# A nanobody against a bacterial immunoglobulin-like domain

The starting design is a 125-residue nanobody (VHH) that sits against a strand and a neighboring helix-and-loop patch of its target, a bacterial spore germination immunoglobulin-like domain-containing protein from Actinomycetes. All structures and binding changes described here are computed predictions, not experimental observations.

Target sequence: MASISTLSVTGTASTREKVALPDGGVLTVKLVSPDGEVLAASASVAGDGPTPFELSVDAALVPDPDTLRLWAMLRTDVGVWGTPELVTVREELQLSRVDA

Starting design: QVQLQESGGGLVQAGGSLRLSCTTSGFSISTNIMSWFRQAPGEEREFVGEIWPGGGSTRYADSVKGRFTISRDNAKNTFYLQMNSLKTEDTAVYYCARLNYTINPGNWSYTADPWGQGTQVTVSS

Predicted structure:
């Protein structure tokens, strides 16, 4: 029975602009490797204000933790916000409006 | 039952070299972040370096970069700290540990469990 080291990525996601958001939105966050593989993903119910997220991955799947990136999308009744470019794991997730 | 056992410590003159070993049981180093720490008398335990399981990526404290190297032998469930160009300020009890990491924006933190018992390294002038 072997234990496995983990890497957890936690934080909050928020819209870059100040906007009142309705209840019932869905925040999706993905941890992405430099070659584009999704290593972990979460979905959370979101409302007005910053939405917490947590991702966890086995350390064995991470060649170099400094190369990891985040992708996120917040779908709401009033619009869609996201990360047009991938964000480093060291930065707060500030989301930009991405629907037309 | 999970255990780590350090070995290879001793007395060495400044400028010399020493190789520490950490053998683990109850878990595999091939799936775990393995690390070395050290503690001098009257000081807090400080990070020395780590090796990641996936690609074998290593990271080191600035104070030891270029002098210390971590390597591993997954088949022996053992990882090593090669210490070269030793200085008297390297004198400490050296510990191995298994780590988990948590990343928040602007903050990397870890937990270490288990720790080894420690091995004394003394560098004389």

Residues are numbered sequentially along each chain, not by an antibody scheme. Target residues are marked as such; all others belong to the binder.

CDR3 runs along the strand, where Tyr101 and Ile103 pair their backbones with target Thr6, Ser8 and Thr10. CDR1 meets target Ser3 through Ser5. In CDR2, Trp52 and Pro53 rest on the patch around target Ala59. Each round makes one change to the baseline, the best design so far.

## The target's N-terminal segment

Asn100 in CDR3 hydrogen-bonds to both the backbone and the side chain of target Thr6. Is Asn100Thr worth synthesizing for tighter binding?

No, it is predicted to bind worse, so Asn100 stays. Threonine touches target Thr6 but makes neither bond, and Thr31 loses its backbone bond to target Ser5. The shorter, branched side chain probably gives up a close polar fit for little in return.

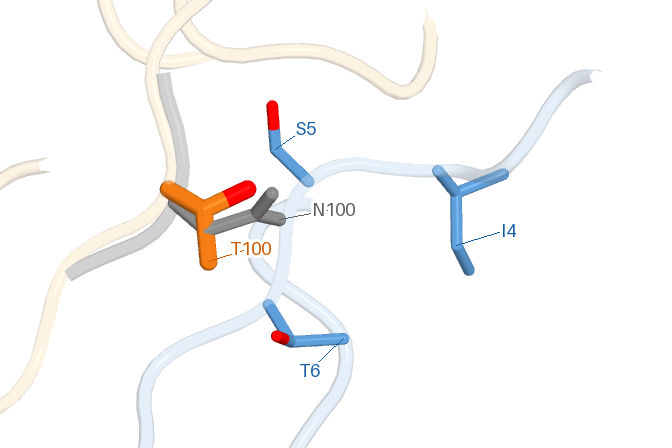
Asn100Thr beside target Ile4, Ser5 and Thr6, with the old side chain gray, the new one orange and target residues blue. Each close-up shows one of several predicted models, with close polar atoms joined by dashes; the text counts only contacts that most of the models share.

Arg98 in CDR3 hydrogen-bonds to target Ser3. In the model, does Arg98Lys tighten or loosen the complex?

Neither; modelled binding is about the same, and the baseline stands. Lysine only grazes target Ser3 and Ser5, and Asn100 loses its bond to the target Thr6 side chain. Neither lost bond seems essential alone.

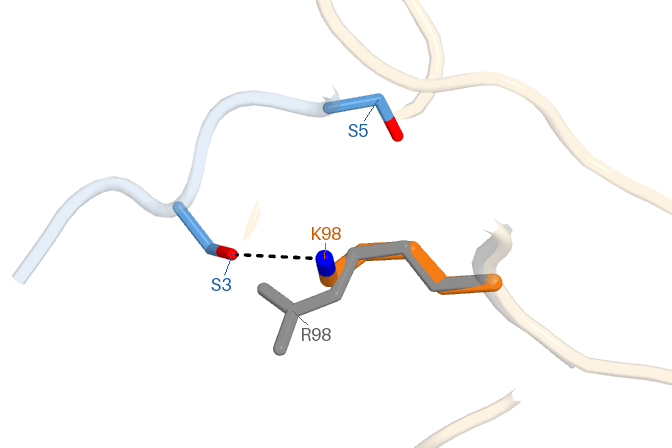
Arg98Lys beside target Ser3 and Ser5.

Asn100Tyr puts a large ring in place of the amide bonded to target Thr6. Is this a gain, a loss or neutral for binding?

Neutral, by prediction, and it is not kept. Both bonds go, as does Thr31's backbone bond to target Ser5, but tyrosine lies against target Met1, Ala2, Ile4 and Ser5 and bonds to the target Ala2 backbone. This broader contact may repay a loss that threonine could not.

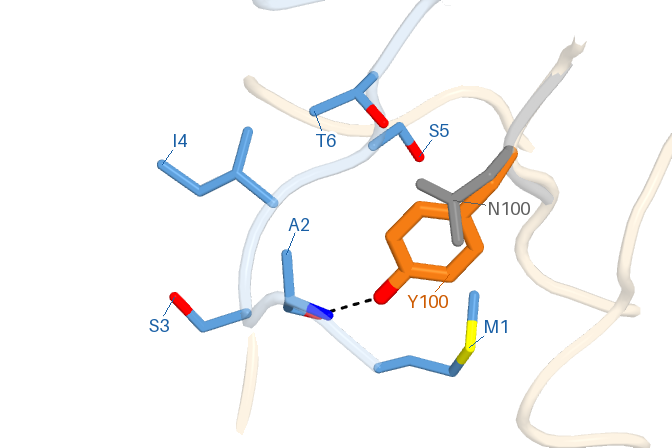
Asn100Tyr with target Met1 through Thr6.

Tyr101 in CDR3 pairs its backbone with target Thr6 and Ser8. What does Tyr101Asn do to target engagement?

Engagement is predicted to stay about the same, so tyrosine remains. Asparagine makes the same backbone bonds, suggesting that the main chain does the work here.

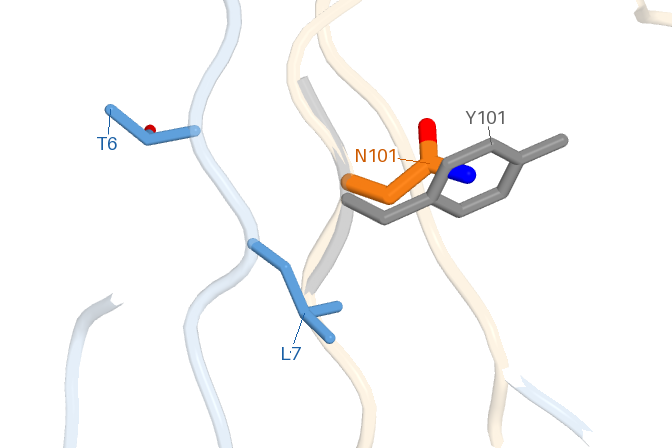
Tyr101Asn beside target Thr6 and Leu7.

## The helical patch and the far end of the strand

Gly55 in CDR2 only brushes target Val62 and Pro63. If tighter binding is the goal, is Gly55Tyr worth making?

Yes, predicted binding improves, and this becomes the baseline. The ring covers target Leu61, Val62 and Pro63, probably burying nonpolar surface that glycine leaves open. New hydrogen bonds may also help: Thr31 and Asn32 each gain one to target Ser3, and Ser57 gains one to the target Pro63 backbone.

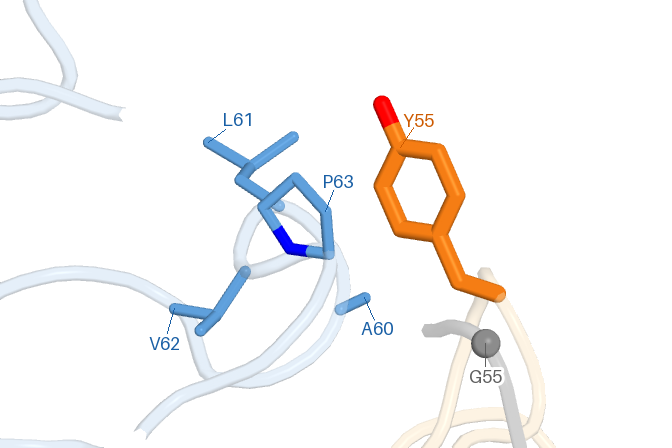
Gly55Tyr with target Ala60 through Pro63.

Ile103 in CDR3 nestles against target Leu7, Val9 and Val89, and pairs its backbone with target Ser8 and Thr10. Does Ile103Tyr make the modelled complex tighter or looser?

Neither, so isoleucine stays. Tyrosine loses the bond to target Thr10 but contacts target Val9, Val89, Arg90 and Glu91 and bonds to the target Val89 backbone. Tyr55 meanwhile loses some packing. The gains and losses appear to cancel.

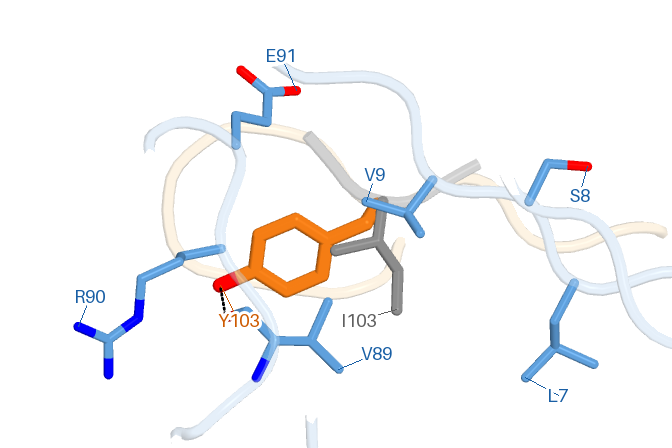
Ile103Tyr between target Leu7 through Val9 and target Val89 through Glu91.

Trp52 in CDR2 lies against target Leu7, Ala59, Val62 and Pro65. Should Trp52Ile be called a gain, a loss or neutral?

A large predicted loss, and it is dropped. The model cannot place this variant reliably, so there are no new contacts to describe. The broad indole ring bridges the strand and the helical patch, which the smaller isoleucine probably cannot do.

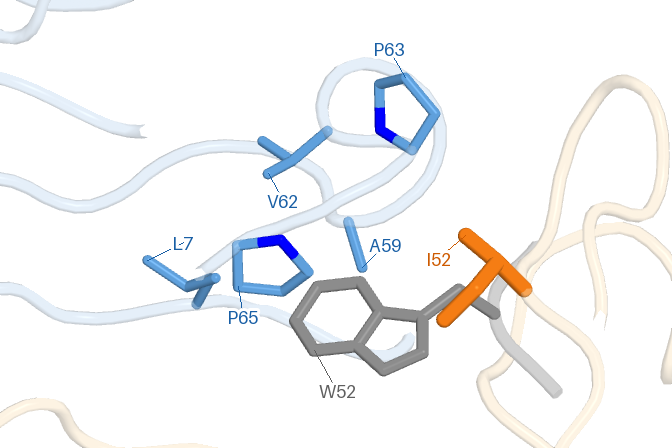
Trp52Ile with target Leu7, Ala59, Val62, Pro63 and Pro65.

Ile103Gln puts a polar amide where isoleucine meets target Leu7, Val9 and Val89. What follows for engagement?

Weaker engagement is predicted, and the baseline holds. Glutamine contacts target Val9, Val89 and Arg90 but, like tyrosine, loses the backbone bond to target Thr10. It makes no replacement bond, and its amide likely suits these nonpolar neighbors less well than a ring does.

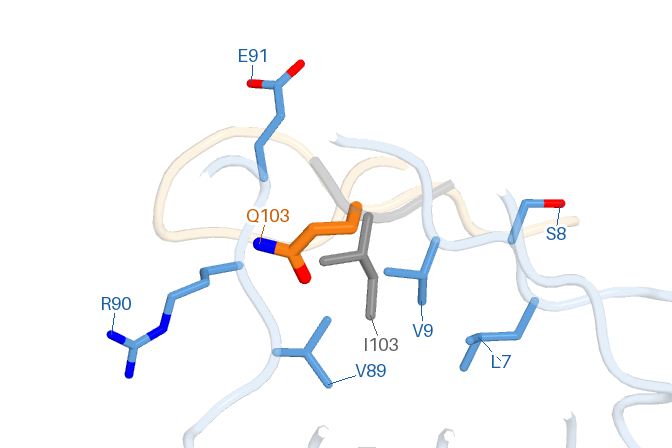
Ile103Gln near target Leu7, Val9, Val89 and Arg90.

Pro105 in CDR3 rests on target Glu91 and Glu92. Does Pro105Gly merit synthesis as a tighter binder?

Likely so: computed binding improves, and the change joins Tyr55 in the baseline. Glycine hardly reaches the target, but neighboring Asn104 gains a hydrogen bond to the target Thr10 backbone, while Ile103 loses touch with target Val9. Removing proline's rigid ring may let the loop settle better along the strand.

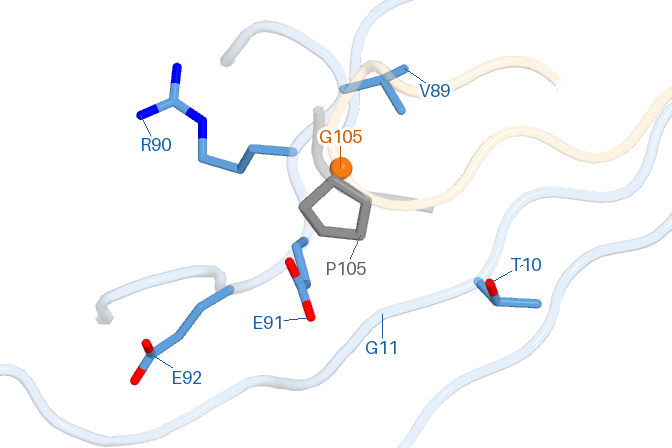
Pro105Gly near target Thr10, Arg90, Glu91 and Glu92.

## CDR2 and the middle of the strand

Pro53 in CDR2 sits on target Ala59 and Ala60. In the model, does Pro53Leu tighten the complex or loosen it?

It loosens the modelled complex greatly and is discarded. Leucine still touches both alanines, but Thr31 loses its contacts with target Ser3, Ile4 and Ser5. Proline may hold a compact loop shape that lets CDR1 and CDR2 seat together.

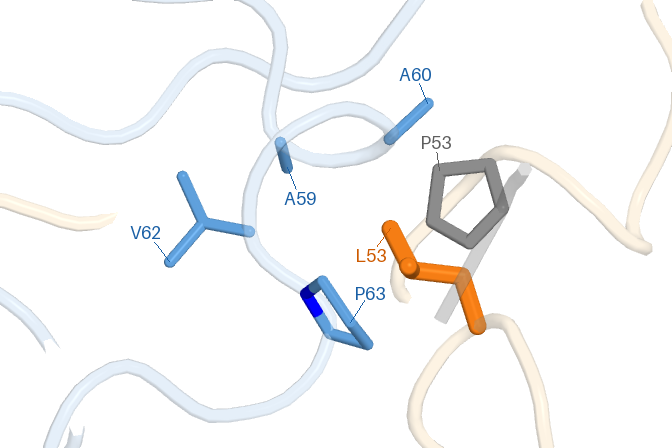
Pro53Leu with target Ala59, Ala60, Val62 and Pro63.

Gly54 in CDR2 makes only glancing contact with target Ala60. Does Gly54Tyr count as a gain, a loss or neutral?

The prediction is neutral, so glycine stays. The new ring reaches target Leu61, Val62 and Pro63, which Tyr55 already covers. Thr31 trades its contacts with target Ser3 through Ser5 for one with target Ala60. The added packing plausibly just offsets that disruption.

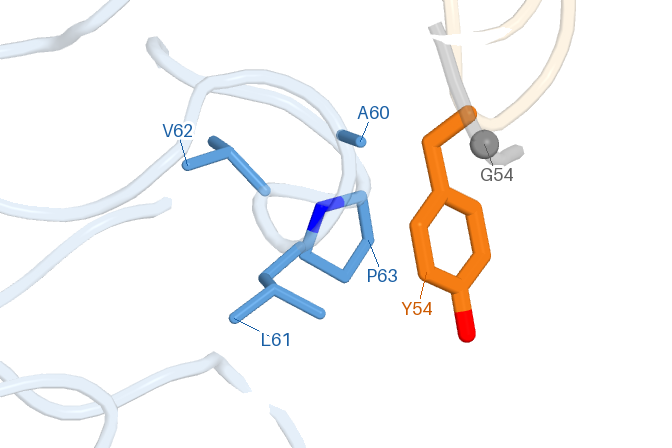
Gly54Tyr with target Ala60 through Pro63.

Tyr101Leu gives an aliphatic side chain to the residue whose backbone pairs with target Thr6 and Ser8. How should engagement respond?

No real change is expected, and the baseline is retained. Leucine keeps the pairing and adds contact with target Leu7, to no evident benefit. Three quite different side chains perform alike here, again pointing to the backbone.

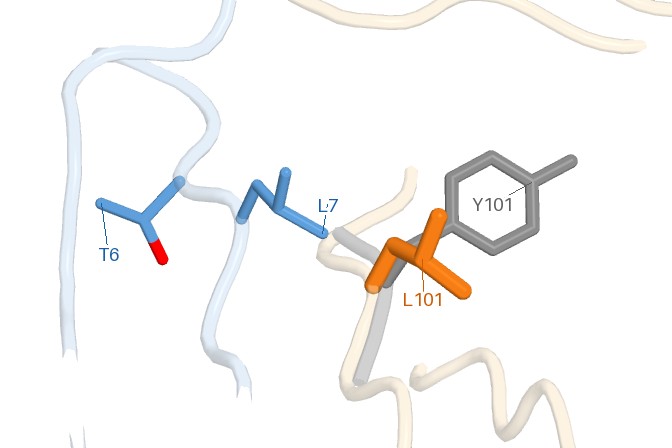
Tyr101Leu beside target Thr6 and Leu7.

Pro53Ile replaces the ring resting on target Ala59 and Ala60 with a beta-branched side chain. Is it worth making to strengthen binding?

No, the model expects worse binding, and proline stays. Isoleucine finds no consistent contact, and Thr31 loses the same contacts as with leucine. Both results suggest that proline's shape matters, though the contacts do not explain why leucine costs more.

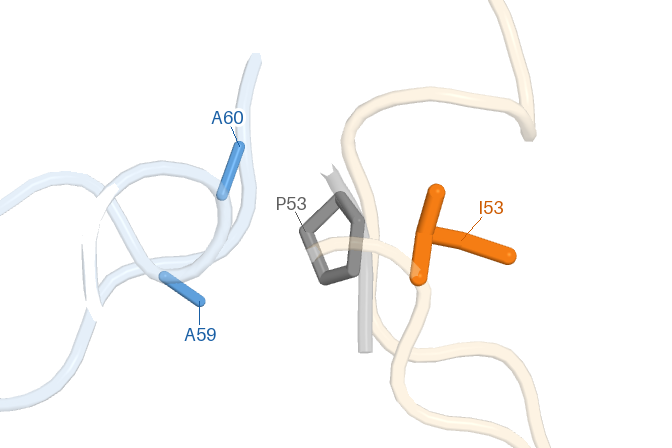
Pro53Ile beside target Ala59 and Ala60.

Ser57 in CDR2 hydrogen-bonds to the backbone of target Pro63. Is the computed complex tighter or looser with Ser57Arg?

It is tighter in the model, and Arg57 enters the baseline. Arginine gives up that bond, lies along target Asp64 and Pro65, and forms a salt bridge with the aspartate. Its reach and charge seem to suit this acidic spot, although this round cannot separate the two.

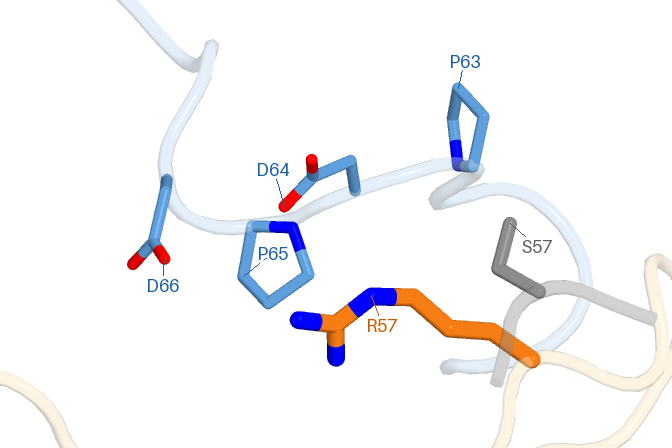
Ser57Arg with target Pro63 through Asp66.

Arg57 now touches target Pro65 and pairs its charge with target Asp64. Is Arg57Asn a gain, a loss or neutral?

Neutral in the prediction, so arginine is kept. Asparagine loses the salt bridge and bonds to the target Pro63 backbone, as serine did. The salt bridge therefore looks dispensable, and the contacts leave unexplained why asparagine matches arginine when serine falls short.

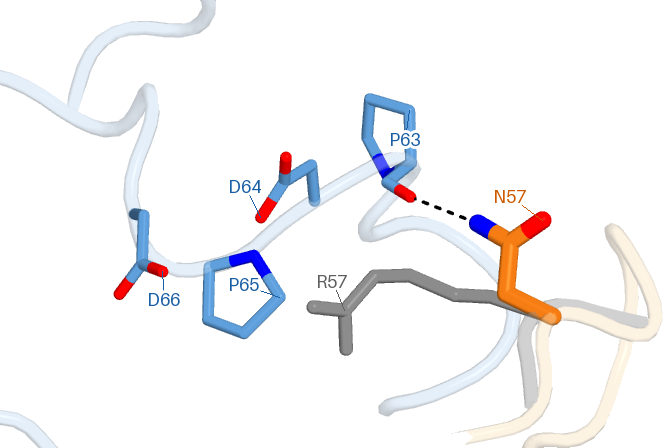
Arg57Asn with target Pro63 through Asp66.

## CDR1 and CDR3 along the target's first residues

Asn100Gln lengthens the side chain bonded to target Thr6 by one carbon. What is the consequence for engagement?

It is predicted to weaken, and Asn100 remains. Glutamine keeps both bonds, adds one to the target Ile4 backbone and touches target Ser5, so the contacts do not account for the loss. Fitting a longer, more flexible side chain here may carry a cost.

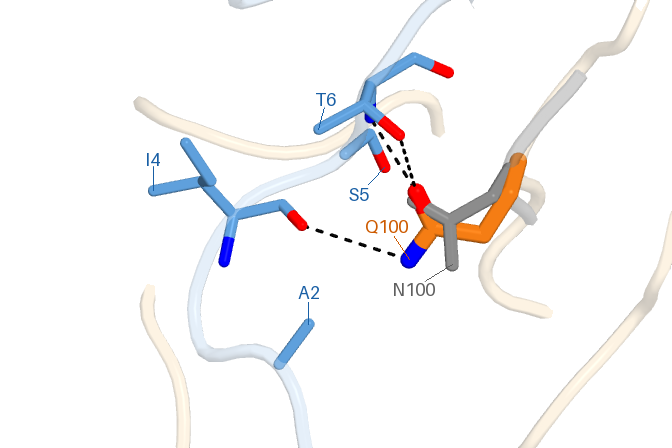
Asn100Gln near target Ala2, Ile4, Ser5 and Thr6.

Thr31 in CDR1 touches target Ile4 and bonds to the backbones of target Ser3 and Ser5. Would Thr31Phe be worth synthesizing for higher affinity?

No, predicted affinity falls, and the change is set aside. Phenylalanine keeps the contacts with target Ile4 and Ser5 but loses the bond to target Ser3. A small side chain with a hydroxyl probably fits this loop better than a bulky ring.

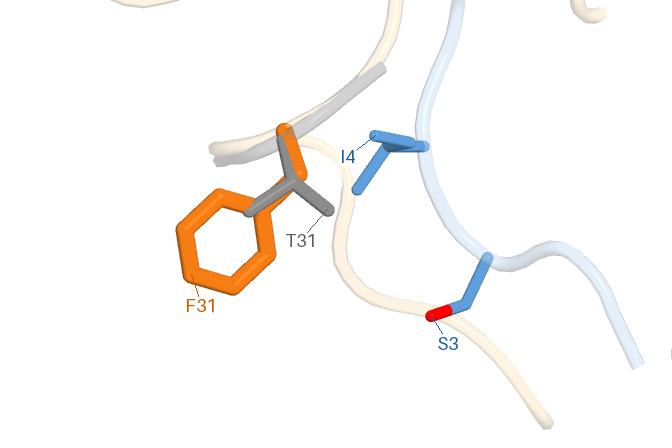
Thr31Phe beside target Ser3 and Ile4.

Thr102 in CDR3 leans on target Ser8. Does Thr102Gln tighten or loosen the modelled complex?

It loosens it, so threonine stays. Glutamine scarcely meets target Ser8, and Asn104 loses its bond to the target Thr10 backbone and its contact with target Glu91. Gains elsewhere, including a salt bridge from binder Arg59 to target Asp66, do not compensate. Beta-branched threonine may better support the extended backbone that strand pairing needs.

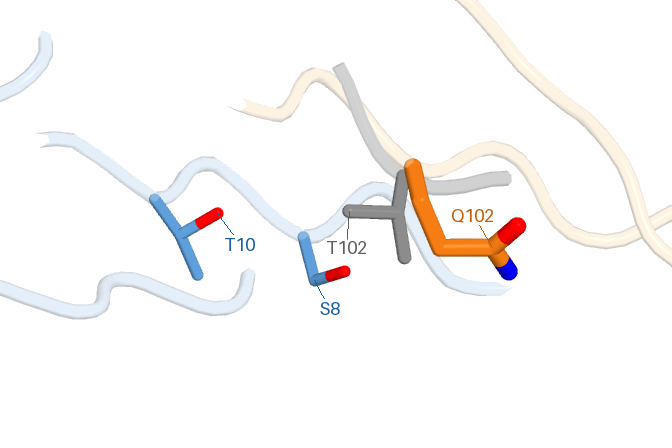
Thr102Gln beside target Ser8 and Thr10.

## The whole interface

The best design carries Gly55Tyr, Ser57Arg and Pro105Gly. It is predicted to bind far better than the start, and its interface is modelled with confidence.

Final design: QVQLQESGGGLVQAGGSLRLSCTTSGFSISTNIMSWFRQAPGEEREFVGEIWPGYGRTRYADSVKGRFTISRDNAKNTFYLQMNSLKTEDTAVYYCARLNYTINGGNWSYTADPWGQGTQVTVSS

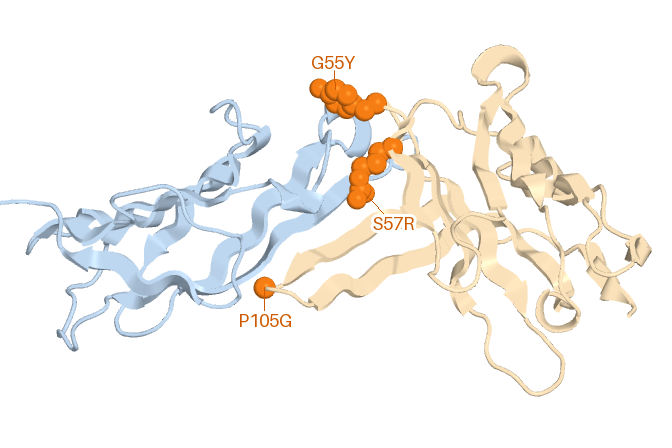
The final complex, with the target pale blue, the binder pale orange and side chains that differ from the start as orange spheres.

The predictions favor a binder that pairs its backbone with target Ser5 through Thr10, using positions 31, 101 and 103. Position 101 tolerates varied side chains, while its neighbors are more selective. Threonine suits 31 and 102, asparagine or tyrosine suits 100, and isoleucine or tyrosine suits 103. Flexible glycine is preferred to proline at 105.

On the helical patch, they favor the broad ring of Trp52, the rigid Pro53 and a tyrosine at 55 covering target Leu61 through Pro63. Arginine and asparagine serve about equally at 57.

The changes to avoid are a smaller aliphatic residue at 52, branched replacements for Pro53, a bulky ring at 31, threonine at 100, and glutamine at 100, 102 or 103. Extra contacts alone do not ensure better predicted binding to this target.